The binder, an antibody Fv, covers a largely helical surface of an antitoxin, where charged and polar side chains sit beside hydrophobic ones and a short loop.

Target: MLHTNATSFRKNLFSLLENAVKYNECININTKIGNAVVISEDEYNSMVETLKILSNPAMKEKVMKGKDTPLSECMDESEVQW

Starting design: VH: EVQLQQSGPELVKPGASVKMSCKASGYTLTFSKTHWVKQKPGQGLEWIGYIIPLIDYAKYNEKFKGKATLTSDKSSSTAYMELSSLTSEDSAVYYCARGYIPIYWGQGTLVTVSA VL: DIVMTQSPATLSVTPGDRVSLSCRASQSIDNNLHWYRQKSHESPRLLIKYATTLESGIPSRFSGSGSGSDFTLSINSVEPEDVGVYYCQNSYGGSSTFGSGTKLEIK

In silico complex, binder last:
Amino acid sequence: MLHTNATSFRKNLFSLLENAVKYNECININTKIGNAVVISEDEYNSMVETLKILSNPAMKEKVMKGKDTPLSECMDESEVQW
Amino acid sequence: EVQLQQSGPELVKPGASVKMSCKASGYTLTFSKTHWVKQKPGQGLEWIGYIIPLIDYAKYNEKFKGKATLTSDKSSSTAYMELSSLTSEDSAVYYCARGYIPIYWGQGTLVTVSA
Amino acid sequence: DIVMTQSPATLSVTPGDRVSLSCRASQSIDNNLHWYRQKSHESPRLLIKYATTLESGIPSRFSGSGSGSDFTLSINSVEPEDVGVYYCQNSYGGSSTFGSGTKLEIK
Repeated sequence: MLHTNATSFRKNLFSLLENAVKYNECININTKIGNAVVISEDEYNSMVETLKILSNPAMKEKVMKGKDTPLSECMDESEVQW
Repeated sequence: EVQLQQSGPELVKPGASVKMSCKASGYTLTFSKTHWVKQKPGQGLEWIGYIIPLIDYAKYNEKFKGKATLTSDKSSSTAYMELSSLTSEDSAVYYCARGYIPIYWGQGTLVTVSA
Repeated sequence: DIVMTQSPATLSVTPGDRVSLSCRASQSIDNNLHWYRQKSHESPRLLIKYATTLESGIPSRFSGSGSGSDFTLSINSVEPEDVGVYYCQNSYGGSSTFGSGTKLEIK
């Protein structure tokens, strides 16, 4: 996940959006009213589909066996608890 | 940018099984799918199924249930497809592709089933 | 199952022509229709997603239209590099069905 602020995001708008879309890089934007996250449409649709799968009790049980890693969208390896 | 490298061509006998691989180069924990697509020589594209590696969930085209088995290894960013009980009808190029829909395609794996 | 019907099977055109390729779904799939081109001896390439959205890096001479069950891929001015087979693909309901393809030839 790339961390930035509103001023830097505005200055680098198109290059940061390209990174989000082309390289599947999540962008965390810190603002004085809170943080926002930018992700690709592909990753968003994939996350929503995964949530729908997990809402099915039979599928949820099958998927959740043996999982130690938290489900994490938009996190890089340095931010993931192992 | 995501790049997919598929395993090399396979020459196999009828009745055998074959397992092929699709390795994603690049970094990402993602919910995205790996699709598998069959193309017989001179013919169109036929969707086999997909796997979501992060949660180890596979969905199949009904036609390929019992023929194809999709697995993945998250630690190596590699998806696998095994084809069982091979016949001449299984001779084709097999593609992998990544995305919610197929966006990034591998180069294909040629499977030839020959007596 | 949703059947995707493409027409024509083959289209022979002259460079500079405007062409339209048709794809019809056997039921409504909303905008869950995508277009690919496959050149000889190459992997398919995504051109248009969700009926109308041009994929990054695809020339603006390509455009898509339609919704529901009737979809069109248009090439404003065909170039020699556009030779190949064009496939539509349905993604409705999490499944994935390809049409039979339209072969585009230069003549």

Every structure and outcome here is a computer prediction, with nothing measured. H: and L: mark the binder's heavy and light chains, each numbered sequentially, and unprefixed residues belong to the target. Each design is built on, and compared with, the best so far, called the parent sequence.

## Design 1

What does H:S32->G/H:Y100->N, in CDR-H1 and CDR-H3, do to the starting design?

Result: Predicted affinity rises, and this becomes the parent sequence. H:G32 gives up serine's hydrogen bond to D42 and only grazes E43 and S46. H:N100 keeps the backbone bond to D42 and the packing on N45, but lies against S46 instead of E49. The binder shifts, settling H:K33 against E49 and H:I103 against D42, while H:Y50 loses its bond to E49. Smaller side chains may allow a better fit, though neither change is tested alone.

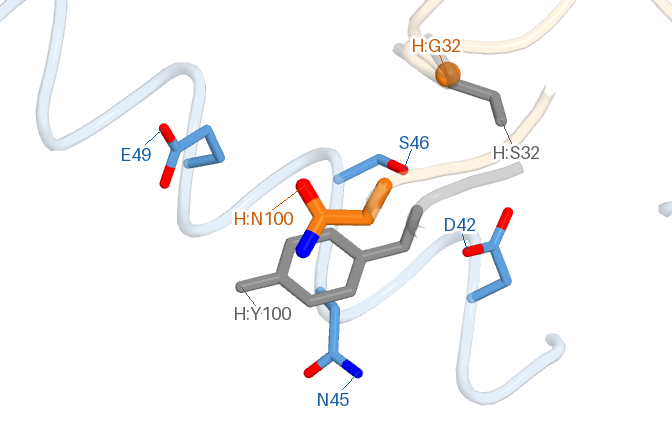
H:Y100->N and H:S32->G near D42, N45, S46 and E49, with old side chains gray, new ones orange and target residues blue. Dashes in these pictures mark polar contacts in a single prediction; the text goes by what most predictions agree on, which may be fewer bonds.

## Design 2

How does H:L29->T/H:T30->R/H:Y57->S/H:I101->H, spanning the heavy-chain CDRs, fare?

Result: Predicted affinity falls sharply, and the binder cannot be placed reliably. In the parent sequence, H:T30 hydrogen-bonds to E43 and H:Y57 rests on I53 and V63, while the other changed residues hardly reach the target. Serine is too small to cover that hydrophobic patch, one plausible cause of the loss.

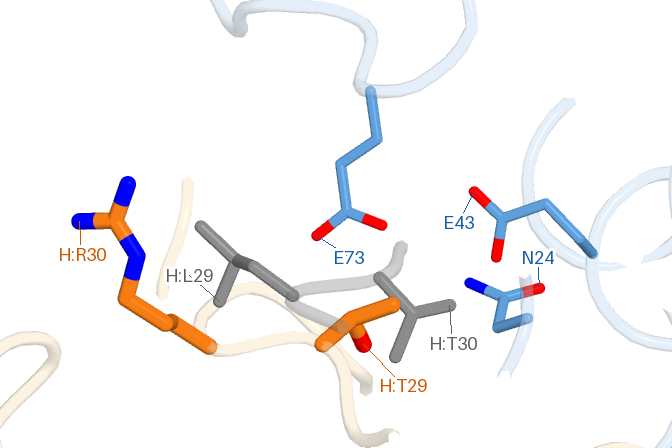
H:L29->T and H:T30->R, laid onto the parent's pose, with N24 and E43.

## Design 3

What follows from H:G32->L/H:N100->S?

Result: There is a large fall in predicted affinity, with no dependable pose. Leucine may crowd the space H:G32 occupies beside E43 and S46. Serine could keep the backbone bond to D42, but offers less surface to N45 and S46 than asparagine does.

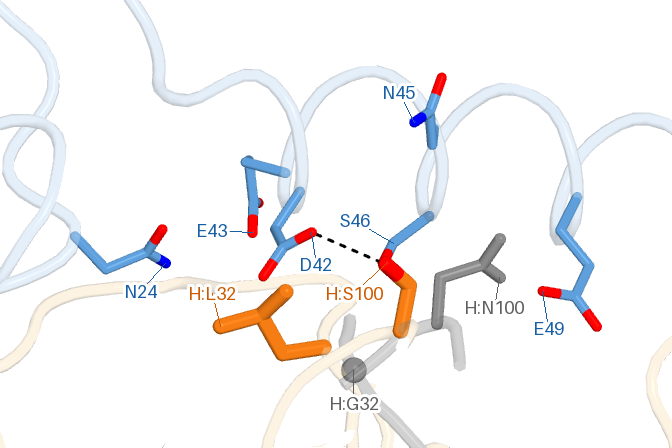
H:N100->S and H:G32->L with D42, E43, N45 and S46.

## Design 4

What is the effect of pairing CDR-H1 and CDR-L2 changes in H:L29->N/L:Y50->Q?

Result: Predicted affinity falls, and the binder's position is uncertain. H:L29 only brushes N24, whereas L:Y50 hydrogen-bonds to N45. Glutamine can also form hydrogen bonds, but may not hold its polar tip where the rigid ring does.

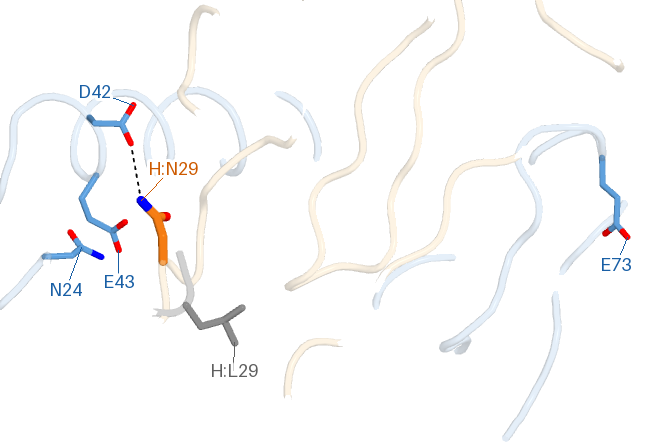
H:L29->N with N24, D42 and E43.

## Design 5

Where does H:G32->T/H:L54->M, in CDR-H1 and CDR-H2, leave the binder?

Result: Its predicted affinity falls. H:T32 merely skims D42, E43 and S46, and neighboring H:F31 loses its backbone hydrogen bond to E43. H:M54 lacks even leucine's faint contact with L71. The branched threonine may disturb the loop without adding a useful interaction.

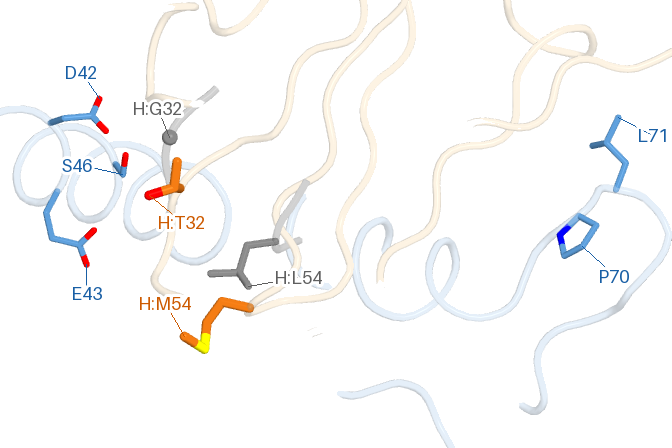
H:G32->T and H:L54->M with D42, E43, S46 and L71.

## Design 6

What happens with H:F31->L/H:N100->Y?

Result: The pair brings a fall in predicted affinity. H:L31 still lies on S46, M47 and T50, but the backbone bond to E43 is gone. H:Y100 trades S46 for packing and a hydrogen bond at E49. H:Y50 also bonds to E49 again, while H:I103 leaves D42. Since tyrosine adds contacts, the smaller residue at H:31 is the likelier liability.

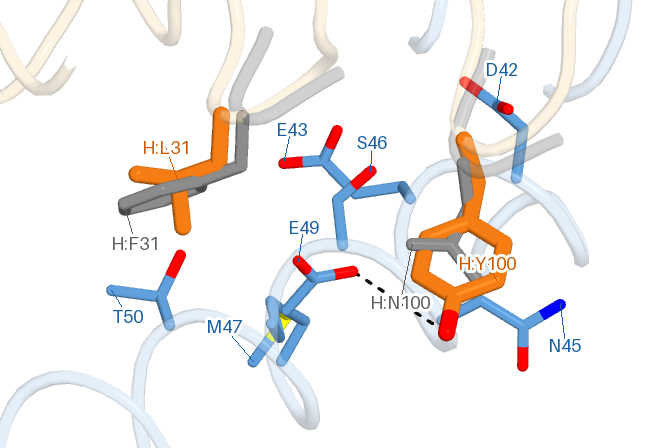
H:F31->L and H:N100->Y with E43, N45, S46, M47, E49 and T50.

## Design 7

How does the binder respond to H:L29->Y/H:T30->K/H:F31->V/L:Y50->T?

Result: Predicted affinity falls steeply, and no trustworthy pose emerges. The changes remove the H:T30 hydroxyl near E43, the H:F31 ring on S46, M47 and T50, and the L:Y50 side chain that reaches N45. They also enlarge H:29 beside N24. Any of these could contribute.

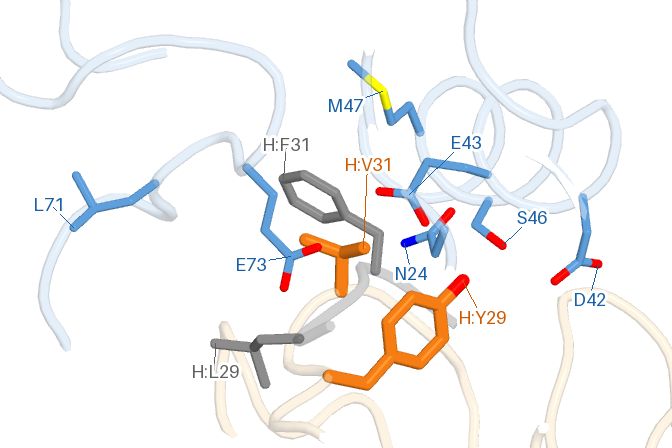
H:F31->V and H:L29->Y, laid onto the parent's pose, with N24, E43, S46 and M47.

## Design 8

What comes of H:T28->R/H:L29->G/H:N100->Y/L:D30->G?

Result: Predicted affinity rises, and all four changes enter the parent sequence. Where threonine made only glancing contact, H:R28 forms a salt bridge with E25, packs on Y23 and bonds to it backbone to backbone. H:G29 touches the target lightly, perhaps letting the loop bend to fit. H:Y100 again lies on N45 and E49, and L:30, in CDR-L1, stays clear of the target.

Elsewhere, H:T30 gains a backbone bond to E43, H:I55 packs on L54, and H:Y104 bonds to the K22 backbone. Arginine is an appealing explanation, but it is not isolated.

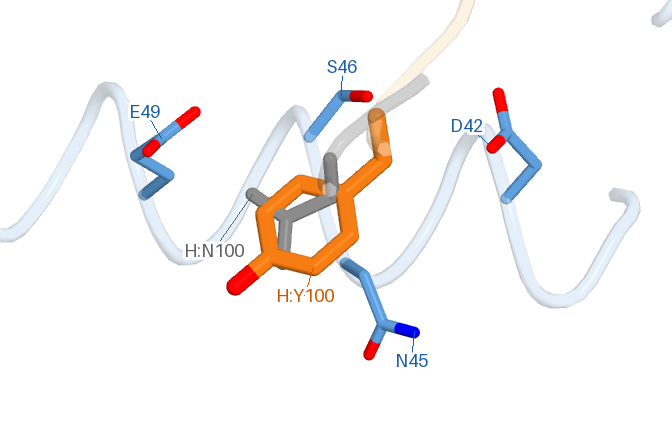
H:N100->Y with D42, N45, S46 and E49.

## Design 9

What does H:F31->R/H:D56->Q do?

Result: Predicted affinity falls. H:R31 forms a salt bridge with E43 and still packs on E43 and M47, but abandons S46 and T50. H:Q56, in CDR-H2, loses a faint contact with K67. H:Y50 regains its bond to E49, while H:T30 loses its backbone bond to E43 and H:I55 leaves L54. A charge pair seems a poor substitute for a ring lying across this helix.

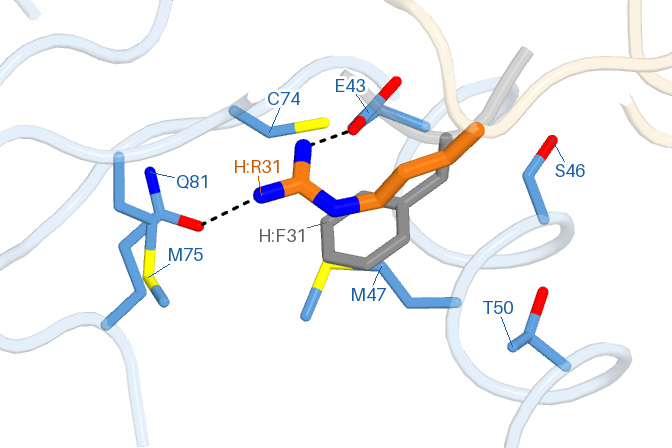
H:F31->R with E43, S46, M47 and T50.

## Design 10

How does H:Y27->H/H:R28->G/H:K33->H/H:Y104->W compare?

Result: It shows a fall in predicted affinity. H:H27 no longer packs on N24. H:G28 makes a backbone bond to N24 but forfeits arginine's hold on Y23 and E25. H:H33 packs on S46 and E49 without lysine's salt bridge. H:W104 exchanges the K22 bond for packing on D42, and H:D56 settles against K67. The added packing apparently cannot repay the lost charge pairing.

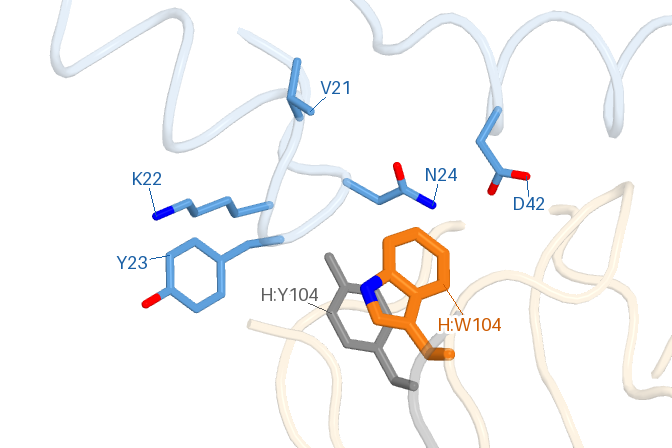
H:Y104->W with K22, Y23, N24 and D42.

## Design 11

What is the outcome of H:G29->Y/H:I55->K/H:G99->E/L:K49->R?

Result: Predicted affinity falls a long way, leaving no reliable pose. H:I55 sits among T50, I53, L54 and V63, an unwelcoming place for a charge. Glutamate at H:99 may be repelled by D42, and tyrosine may crowd H:29. The framework change at L:49 keeps a positive charge near E41 and looks milder.

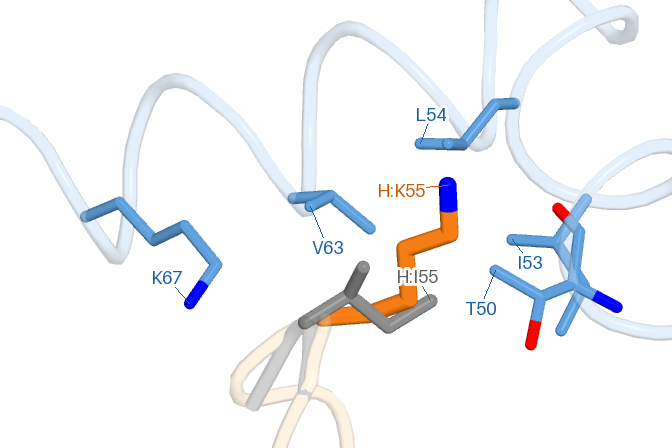
H:I55->K, laid onto the parent's pose, with T50, I53, L54 and V63.

## Design 12

What about H:G26->A/H:Y27->V/H:G32->D/H:Y100->E?

Result: The fall in predicted affinity is large, and the pose is unresolved. Acids replace H:G32, beside E43, and H:Y100, which packs on N45 and E49, so repulsion is a reasonable suspect. The design also removes the H:Y27 ring from N24 and adds a methyl group near Y23.

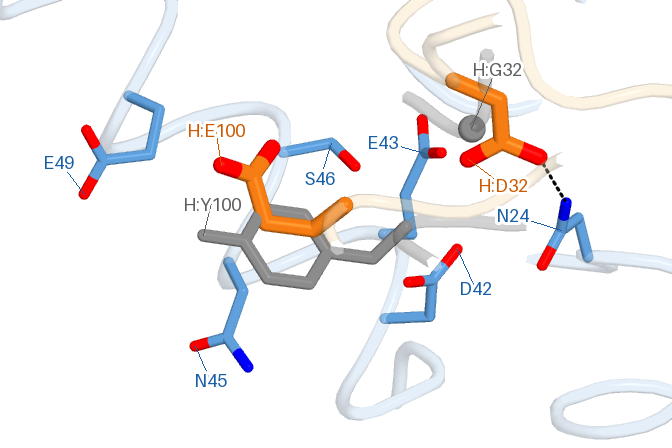
H:Y100->E and H:G32->D with D42, E43, N45 and E49.

## Design 13

What do CDR-H2 and CDR-H3 changes do in H:P53->K/H:Y104->E?

Result: Predicted affinity rises, making this the parent sequence. Neither new residue holds a steady contact, and H:104 loses its bond to K22. Instead, the H:V2 backbone pairs with that of K22, and H:Y27 packs on and hydrogen-bonds to E43, while H:F31 stops packing there. The benefit seems indirect, and the contacts do not reveal which change supplies it.

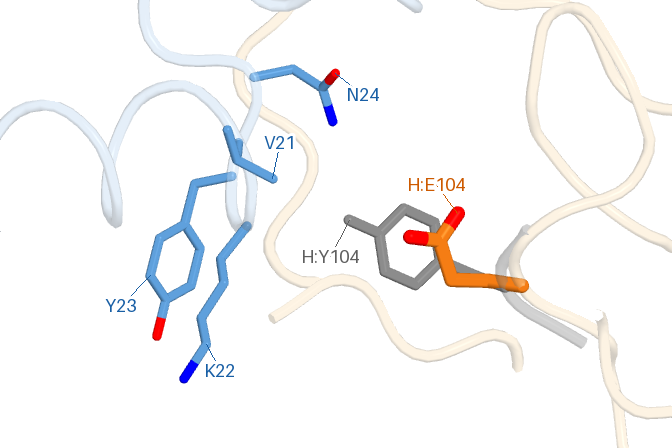
H:Y104->E with K22, Y23 and N24.

## Design 14

How does H:Y100->I/L:G94->P perform?

Result: Predicted affinity falls. H:I100 preserves the backbone bond to D42 and the packing on N45 and E49. Proline in CDR-L3 loses glycine's light touch on E49, and L:Y50 no longer bonds to N45. That missing bond may matter, though either change could be responsible.

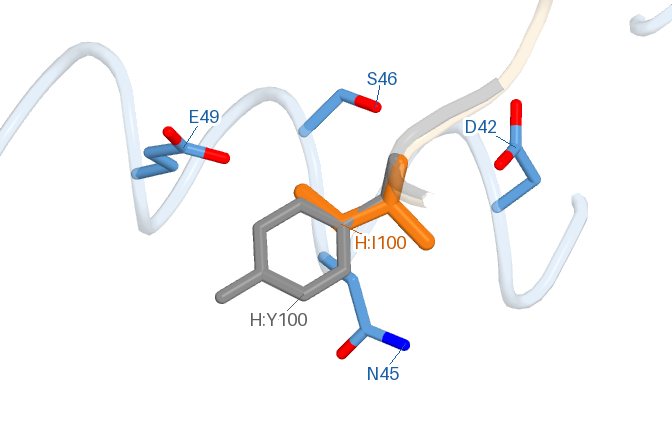
H:Y100->I, with the old binder laid onto the new pose, beside D42, N45 and E49.

## Design 15

What follows from H:G29->K/H:K33->S/H:Y57->R/H:R98->H?

Result: Predicted affinity falls heavily, with no credible placement of the binder. The changes remove the residues that form salt bridges with E49 (H:K33) and D42 (H:R98). They also put a charge where H:Y57 covers I53 and V63, and replace the glycine whose backbone pairs with N24. The damage may well be shared.

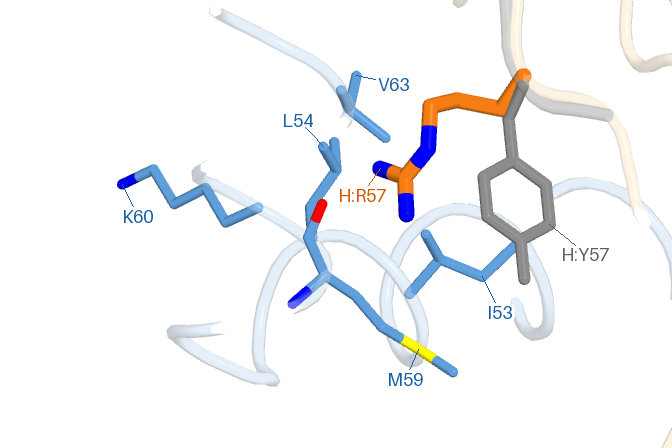
H:Y57->R, laid onto the parent's pose, with I53, M59 and V63.

## Design 16

What is the effect of H:R28->T/H:A58->T?

Result: A steep fall in predicted affinity follows. H:T28 only grazes N24, losing arginine's interactions with Y23 and E25. H:V2 lets go of K22 and H:Y27 of E43. H:F31 packs on E43 again, and H:K74 comes close to the like-charged K67. Because H:58 has no steady target contact before or after, losing arginine is the probable cause.

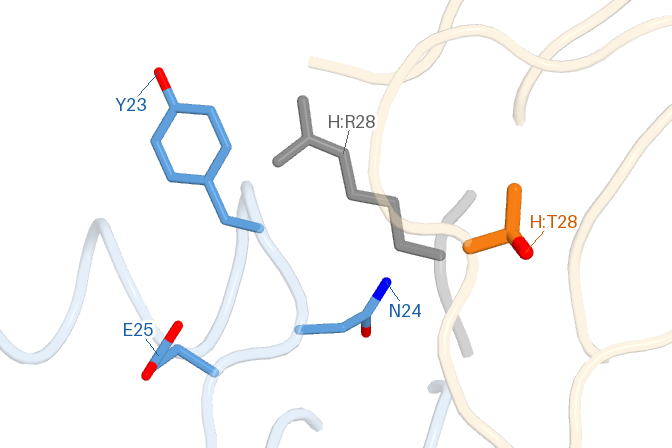
H:R28->T with Y23, N24 and E25.

## Design 17

How does H:Y27->H/H:G29->R/H:F31->Q/H:R98->F fare?

Result: Predicted affinity falls sharply. H:H27 loses E43 and barely reaches N24, H:Q31 retains only M47, and H:F98 cannot replace the salt bridge to D42. H:R29 packs on and bonds to N24, but the binder shifts, and the backbone bonds from H:E1, H:V2 and H:R28 to K22 and Y23 disappear. A local gain seems outweighed by wider losses.

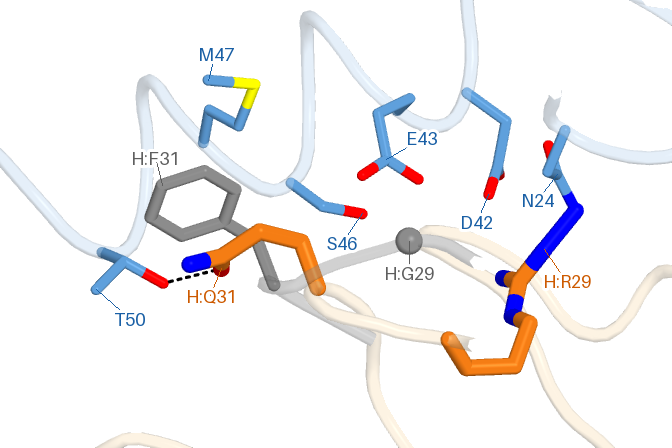
H:F31->Q and H:G29->R, with the old binder laid onto the new pose, beside N24, E43, M47 and T50.

## Design 18

What happens with H:R28->T/H:G32->S/L:G30->D/L:S91->T?

Result: Predicted affinity falls by a wide margin. H:T28 again gives up Y23 and E25, the pose moves, and H:V2 and H:Y27 release K22 and E43. H:S32 and the changed light-chain residues make no steady contact. The resemblance to design 16 strengthens the case for arginine at H:28.

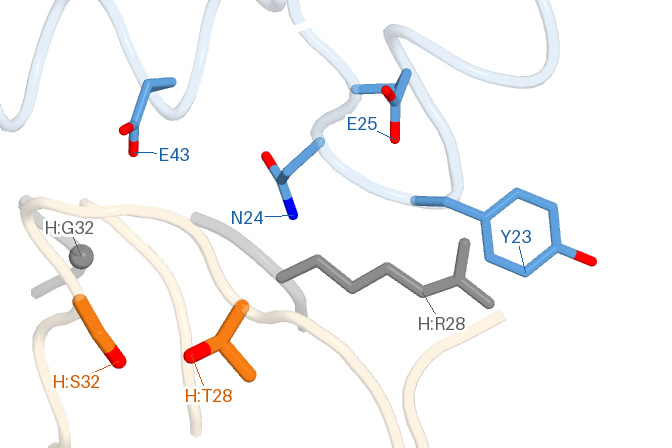
H:R28->T and H:G32->S with Y23, N24, E25 and E43.

## What the predictions favor

The best is design 13, which differs from the start by H:T28->R/H:L29->G/H:S32->G/H:P53->K/H:Y104->E/L:D30->G. Its predicted affinity is far higher than the starting design's, and its modelled interface is moderately confident.

Final design: VH: EVQLQQSGPELVKPGASVKMSCKASGYRGTFGKTHWVKQKPGQGLEWIGYIIKLIDYAKYNEKFKGKATLTSDKSSSTAYMELSSLTSEDSAVYYCARGYIPIEWGQGTLVTVSA VL: DIVMTQSPATLSVTPGDRVSLSCRASQSIGNNLHWYRQKSHESPRLLIKYATTLESGIPSRFSGSGSGSDFTLSINSVEPEDVGVYYCQNSYGGSSTFGSGTKLEIK

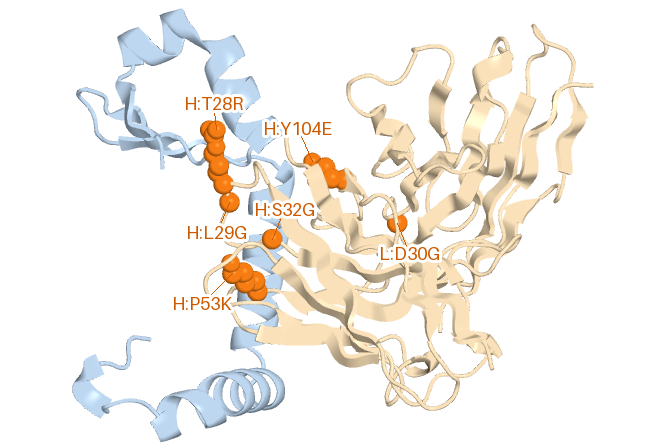
The whole final complex, with the target pale blue, the binder pale orange and side chains that differ from the start as orange spheres.

The predictions favor positive side chains facing the target's acids: H:R28 at E25, the best-supported choice, along with H:K33 at E49, H:R98 at D42 and L:K49 at E41. They favor an aromatic H:F31 across S46, M47 and T50, and hydrophobic H:I55 and H:Y57 over the patch around I53 and V63. Tyrosines serve the polar sites, with H:Y27 at N24 and E43, H:Y100 at N45 and E49, H:Y50 at E49 and L:Y50 at N45. Glycines at H:29 and H:32 appear to help CDR-H1 fit, while backbone bonds tie it and the heavy chain's first residues to K22 through N24.

The things to avoid are shortening H:R28, replacing the H:F31 ring, adding bulk at H:32, placing acids near D42, E43 or E49, and putting charges on the hydrophobic patch. Since every design combines changes, each of these preferences remains an inference.